The target is the ribonuclease P protein component from Paludibacter: MSNTGLSFPKKEHLTGEIRVKRLFTEGQSFLAYPLRVVFLPDEPREIPLQALFSVPKRRFKRANKRNLLKRRMREAFRLHKSSLTGVLSQKALTIDVAFTYVANEPIAFSVIERKMIEALNILKEKAV

The starting design is a 64-residue minibinder: QRRRRRKVRRFYFKFGGVPFEIEITRESENDDYVNYTIKFINLDDGEPEELDVDVDPDVFLEEE

The site on the target includes a helix running from G16 to T25, a strand from Q50 to P56, and a positively charged patch of K57, R58, R66, K70 and R74. The binder's fourth strand pairs with the target strand, while side chains from its sheet rest against the helix.

All structures and binding outcomes here are computed, and none is measured. Each candidate is made from the best design so far, called the reference.

## Candidate 1: Y33W, T37D, V55A, L61K

Problem: The binder's Y33 lies against target R74, T37 hydrogen-bonds to target K57, and V55 touches target L52. L61 has no steady partner. Which is predicted to bind more tightly, the Y33W, T37D, V55A, L61K variant or the starting design?

Solution: The variant, which becomes the reference. W33 stays against target R74, A55 only grazes the target strand, and K61 remains free. D37 forms a salt bridge with target K57, a plausible gain, though no mutation can be credited alone.

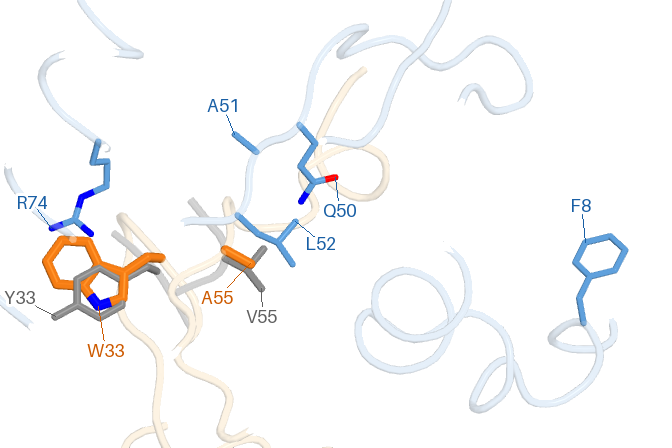
V55A and Y33W near target A51, L52 and R74, with old side chains gray, new ones orange and target residues blue. Throughout, dashed lines are the polar contacts of just the one model drawn; the description keeps to bonds found in a majority of the models.

## Candidate 2: F60Y, E62V

Problem: Neither F60 nor E62, in the binder's tail, steadily touches the target. Are F60Y and E62V likely to strengthen binding?

Solution: No, they are probably neutral, and the reference stays. The new residues find no lasting partners either.

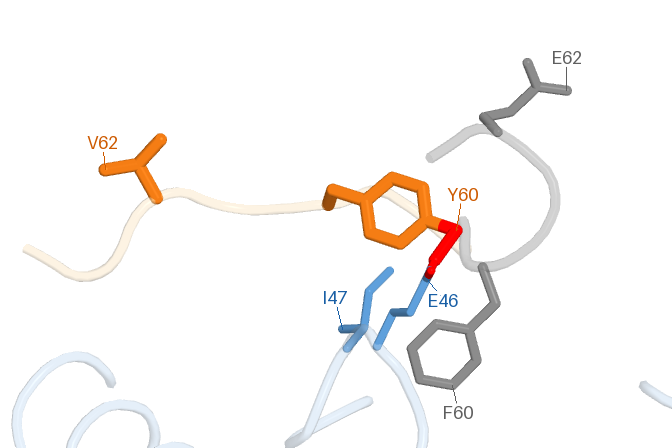
F60Y and E62V near target E46 and I47, with the old binder laid onto the new pose.

## Candidate 3: D56A, F60Y

Problem: The binder's D56 brushes target A51, and F60 is free. Do D56A and F60Y make a better or a worse binder?

Solution: Neither; predicted binding stays comparable. The pose shifts, but A56 and Y60 only skim target A51 and I47, respectively.

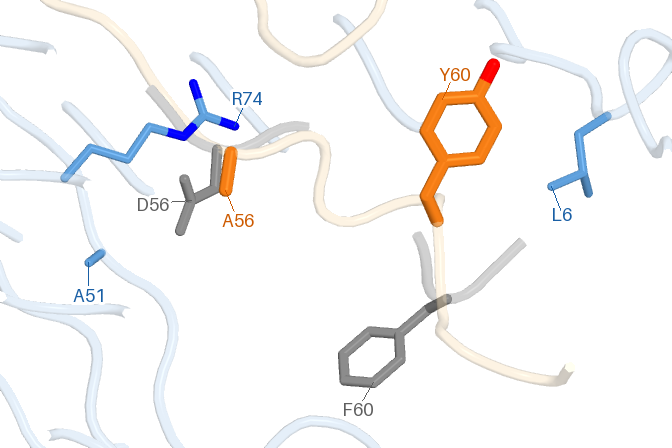
F60Y and D56A near target A51 and R74, with the old binder laid onto the new pose.

## Candidate 4: D52F, D58S

Problem: The binder's D52 pairs its backbone with target V55 and forms salt bridges with target R66 and K70. D58 grazes target Q50. Which should bind more tightly, the D52F, D58S variant or the reference?

Solution: The reference, by a wide predicted margin. The variant cannot be placed reliably. Phenylalanine cannot balance positive charges, so the lost salt bridges are the likely cause.

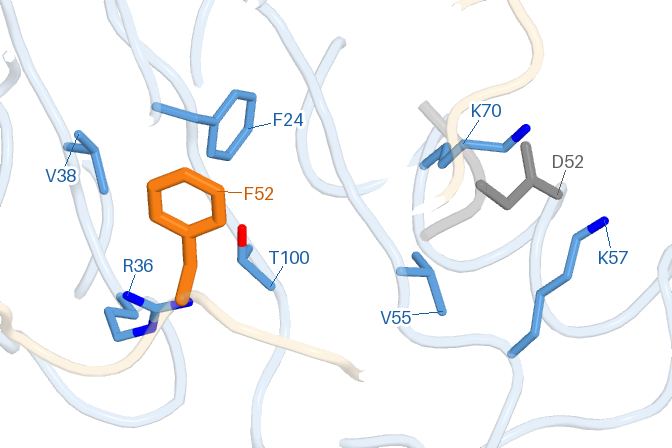
D52F laid onto the earlier pose, near target V55, K57 and K70.

## Candidate 5: A55G, F60L

Problem: The binder's A55 lightly touches target A51 and L52, while F60 has no stable contact. Are A55G and F60L likely to strengthen binding?

Solution: No, they probably weaken it greatly, and no dependable pose emerges. Such sparse contacts do not explain this, but glycine may loosen the pairing strand.

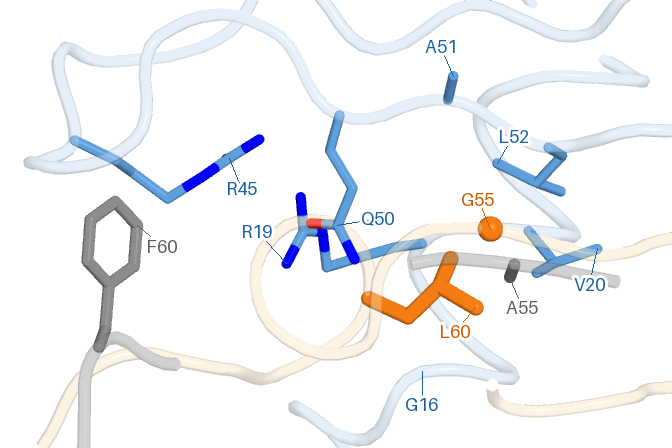
F60L and A55G laid onto the earlier pose, near target V20, A51 and L52.

## Candidate 6: F13Y, P48I

Problem: The binder's F13 rests on target T25, and P48 makes no lasting contact. Do F13Y and P48I make a better or a worse binder?

Solution: A better one by prediction, and the new reference. Y13 keeps the packing and adds a hydrogen bond to target T25's backbone. I48 gains no steady contact, but isoleucine suits a strand better than proline does. Either could help.

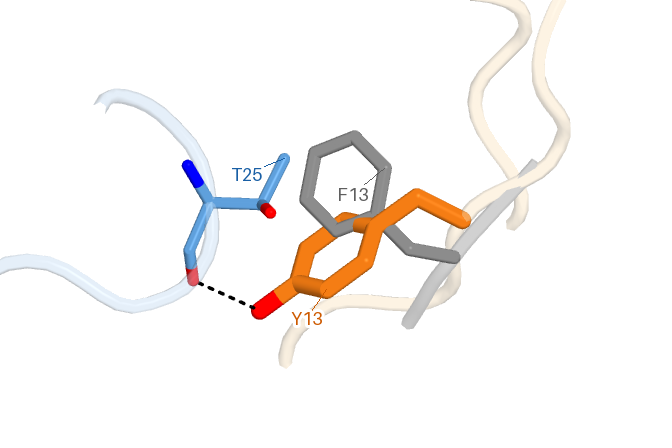
F13Y beside target T25.

## Candidate 7: R9K, V59L

Problem: The binder's R9 lies against target E17, and V59 against target Q50. Which should bind more tightly, the R9K, V59L variant or the reference?

Solution: The prediction favors the reference. L59 reaches target R19, but K9 loses its partner, and the pose shifts so that the binder's F11, Y13 and Y36 shed helix contacts. The exchange appears unfavorable.

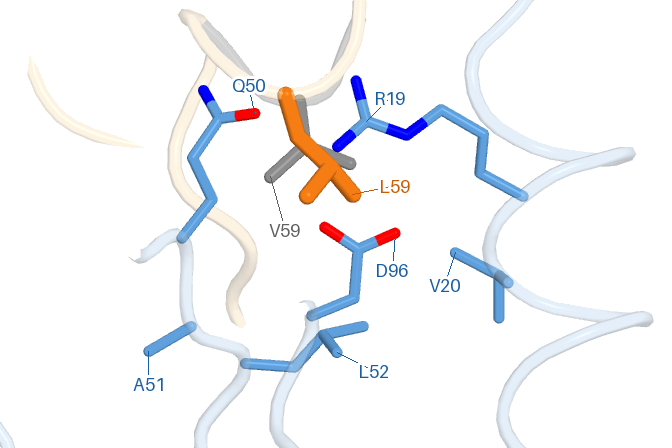
V59L near target R19, V20 and Q50.

## Candidate 8: F11Y, R26N, F60Y, K61A

Problem: The binder's F11 touches target I18 and K21, and R26 grazes target H13 and E17. In this reference, F60 meets target G16 and V20, and K61 meets target E12. Are F11Y, R26N, F60Y and K61A likely to strengthen binding?

Solution: No, they probably weaken it sharply. The binder moves, Y11 and A61 lose contact, and N26 and Y60 only brush other sites. A poorer fit around target E17 and K21 may be responsible.

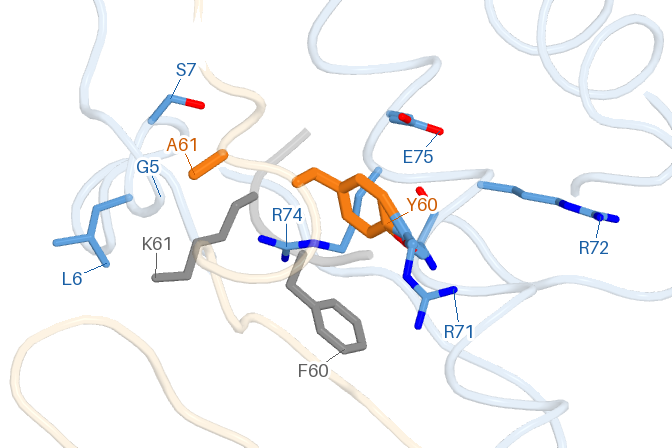
F60Y and K61A near target R71 and R74, with the old binder laid onto the new pose.

## Candidate 9: Y13S, V59H

Problem: The binder's Y13 packs and hydrogen-bonds at target T25, while V59 touches target Q50. Do Y13S and V59H make a better or a worse binder?

Solution: A worse one, as modelled. The pose shifts, and H59 merely skims target F8 and E12. S13 loses target T25, presumably because serine lacks tyrosine's reach.

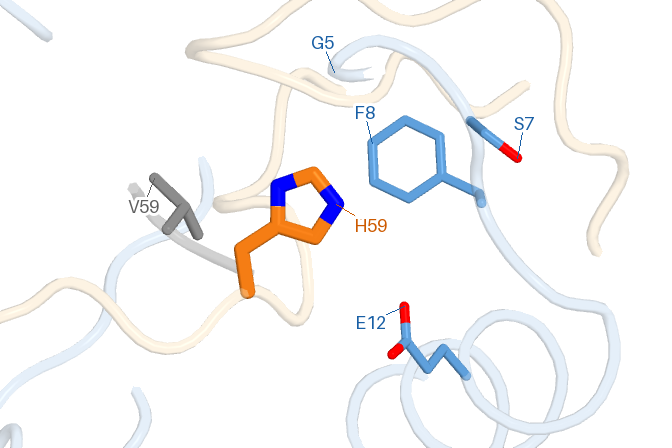
V59H near target F8 and E12, with the old binder laid onto the new pose.

## Candidate 10: F11L, E50D, L51Y, K61G

Problem: The binder's F11 contacts target I18 and K21, E50 forms a salt bridge with target K57, L51 rests on target F24 and P56, and K61 touches target E12. Which should bind more tightly, the F11L, E50D, L51Y, K61G variant or the reference?

Solution: The reference is the predicted winner. The shorter D50 keeps its backbone pairing but loses the salt bridge. In the shifted pose, the binder's Y51 and I38 both leave target F24, and L11 trades target I18 for E17. Several losses may add up.

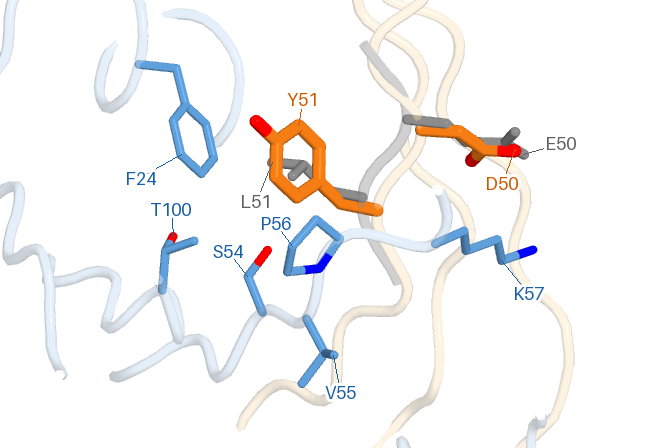
L51Y and E50D near target F24, P56, K57 and T100.

## Candidate 11: R26Y, D52W

Problem: The binder's R26 brushes target H13 and E17, and D52 bridges target R66 and K70. Are R26Y and D52W likely to strengthen binding?

Solution: No, predicted binding is far weaker, with no trustworthy pose. Again an aromatic ring at binder position 52 removes a well-matched charge, though R26Y may share the blame.

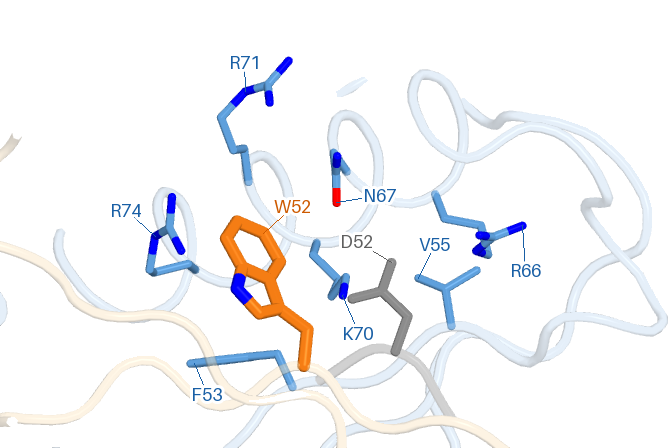
D52W near target R66, K70 and R74.

## Candidate 12: I38W, V59T

Problem: The binder's I38 sits against target F24, and V59 against target Q50. Do I38W and V59T make a better or a worse binder?

Solution: A much worse one, by prediction. W38 touches target V20, F24 and L52, and T59 gains hydrogen bonds around target L14 to E17. Yet the binder's F11 and I24 lose helix contacts as the pose shifts. Tryptophan's bulk may wedge the surfaces apart.

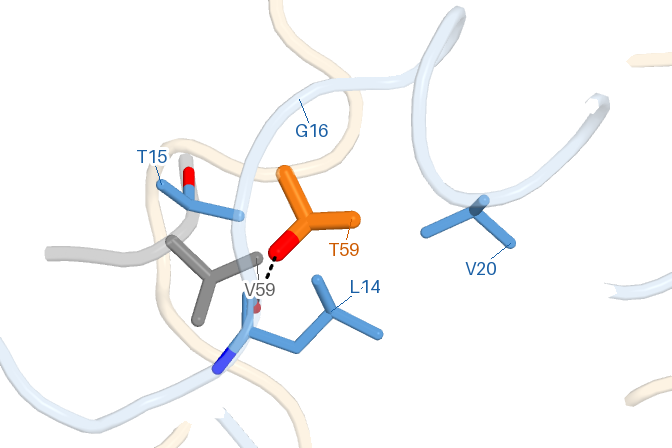
V59T near target L14, T15 and G16, with the old binder laid onto the new pose.

## Candidate 13: W33L, F60Y

Problem: The binder's W33 lies against target R74, and F60 against target G16 and V20. Which should bind more tightly, the W33L, F60Y variant or the reference?

Solution: The variant is predicted to, and becomes the reference. L33 hardly reaches target R74 and Y60 has no steady partner, although the binder's F15 now meets target T25. The mutated residues' contacts do not explain the gain.

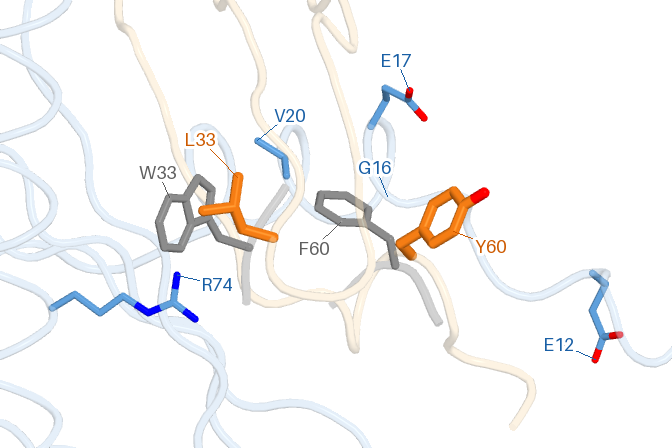
F60Y and W33L near target G16, V20 and R74.

## Candidate 14: Y13S, E50Y

Problem: The binder's Y13 holds target T25, and E50 has a backbone bond and a salt bridge to target K57. Are Y13S and E50Y likely to strengthen binding?

Solution: No, they probably weaken it severely. S13 loses contact, and Y50 keeps the backbone bond without the salt bridge. The binder shifts and sheds further helix contacts, perhaps because two anchors weaken together.

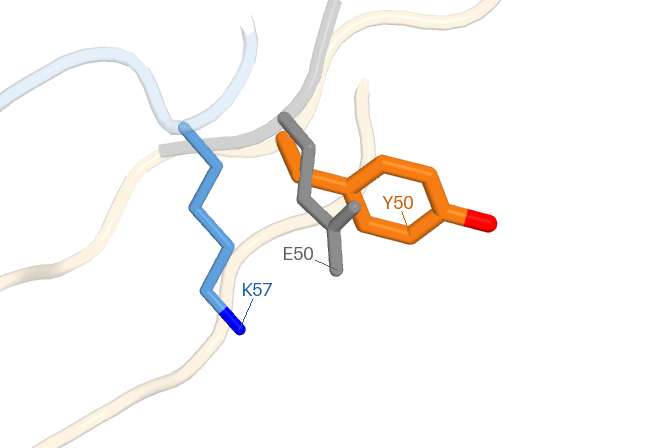
E50Y beside target K57.

## Candidate 15: R9F, D56S

Problem: The binder's R9 touches target E17, and D56 now forms a salt bridge with target R74. Do R9F and D56S make a better or a worse binder?

Solution: Neither; the computed result is comparable, so the reference stays. In a shifted pose, F9 covers target E17, I18 and K21. S56 cannot form the salt bridge, but the binder's D54 takes it over, which may compensate.

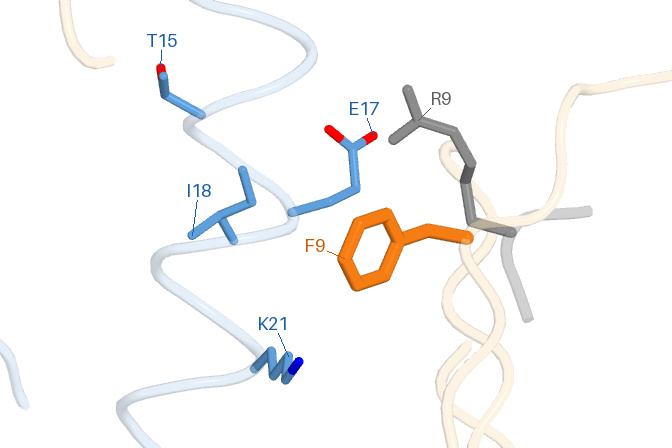
R9F near target E17, I18 and K21.

## Candidate 16: D56A, D58G

Problem: The binder's D56 bridges to target R74, while D58 grazes target R19, I47 and Q50. Which should bind more tightly, the D56A, D58G variant or the reference?

Solution: Neither; they look equivalent in the prediction. The pose shifts, A56 pairs its backbone with target A51, and the binder's D54 again picks up target R74. The charge on D56 seems dispensable.

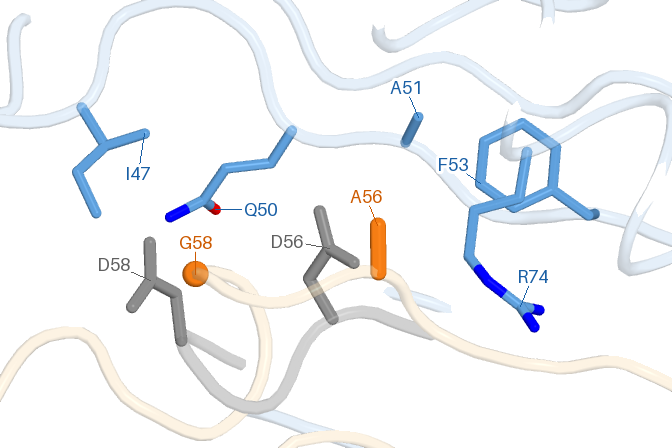
D56A and D58G near target Q50, A51 and R74.

## Candidate 17: R9K, R26A

Problem: The binder's R9 rests on target E17, and R26 now forms a salt bridge with the same glutamate. Are R9K and R26A likely to strengthen binding?

Solution: No, they probably weaken it drastically, and the pose becomes uncertain. Alanine cannot make that salt bridge, and lysine may be a poor substitute for arginine's broad, flat tip.

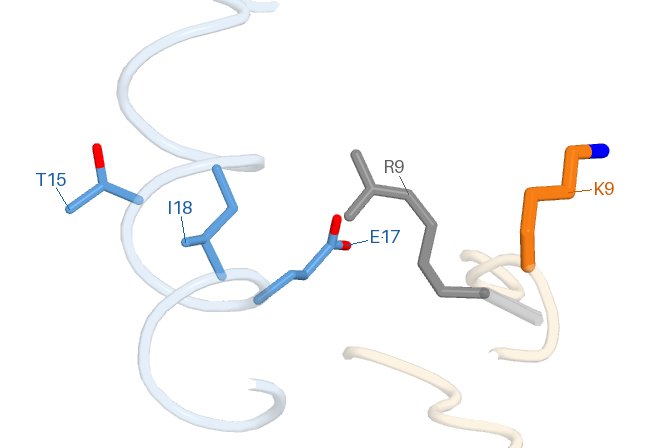
R9K near target T15, E17 and I18.

## What this target wants

Candidate 13 is the best design overall, with a confidently modelled interface and a far better predicted result than the start. It carries F13Y, Y33L, T37D, P48I, V55A, F60Y and L61K: QRRRRRKVRRFYYKFGGVPFEIEITRESENDDLVNYDIKFINLDDGEIEELDVDADPDVYKEEE

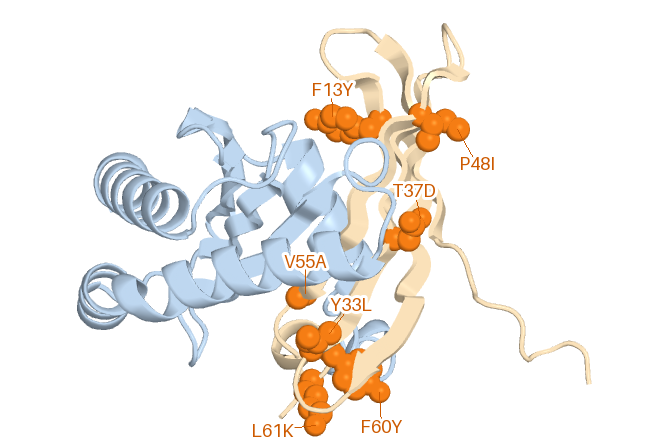
The final complex, with the target pale blue, the binder pale orange and side chains that differ from the start as orange spheres.

The predictions favor a paired strand with acidic side chains facing the target's positive patch: binder D37 and E50 at target K57, D52 at target R66 and K70, and D54 at target K70. Binder position 56 tolerates alanine or serine.

Along the target helix, they favor F11 on target I18 and K21, Y13 reaching target T25, and R26 beside target E17. Binder position 9 accepts arginine or phenylalanine. Medium-sized hydrophobic residues suit the rest, with I24 on target V20, and I38 and L51 joining F40 around target F24.

Most mutations come in groups, so individual blame is tentative. Still, the predictions argue against replacing the binder's D52, E50, R26 or V59, and against lysine at 9, serine at 13, glycine at 55 or extra bulk at 38 and 51. They favor preserving the sheet's fit against the helix over gaining new contacts in the tail.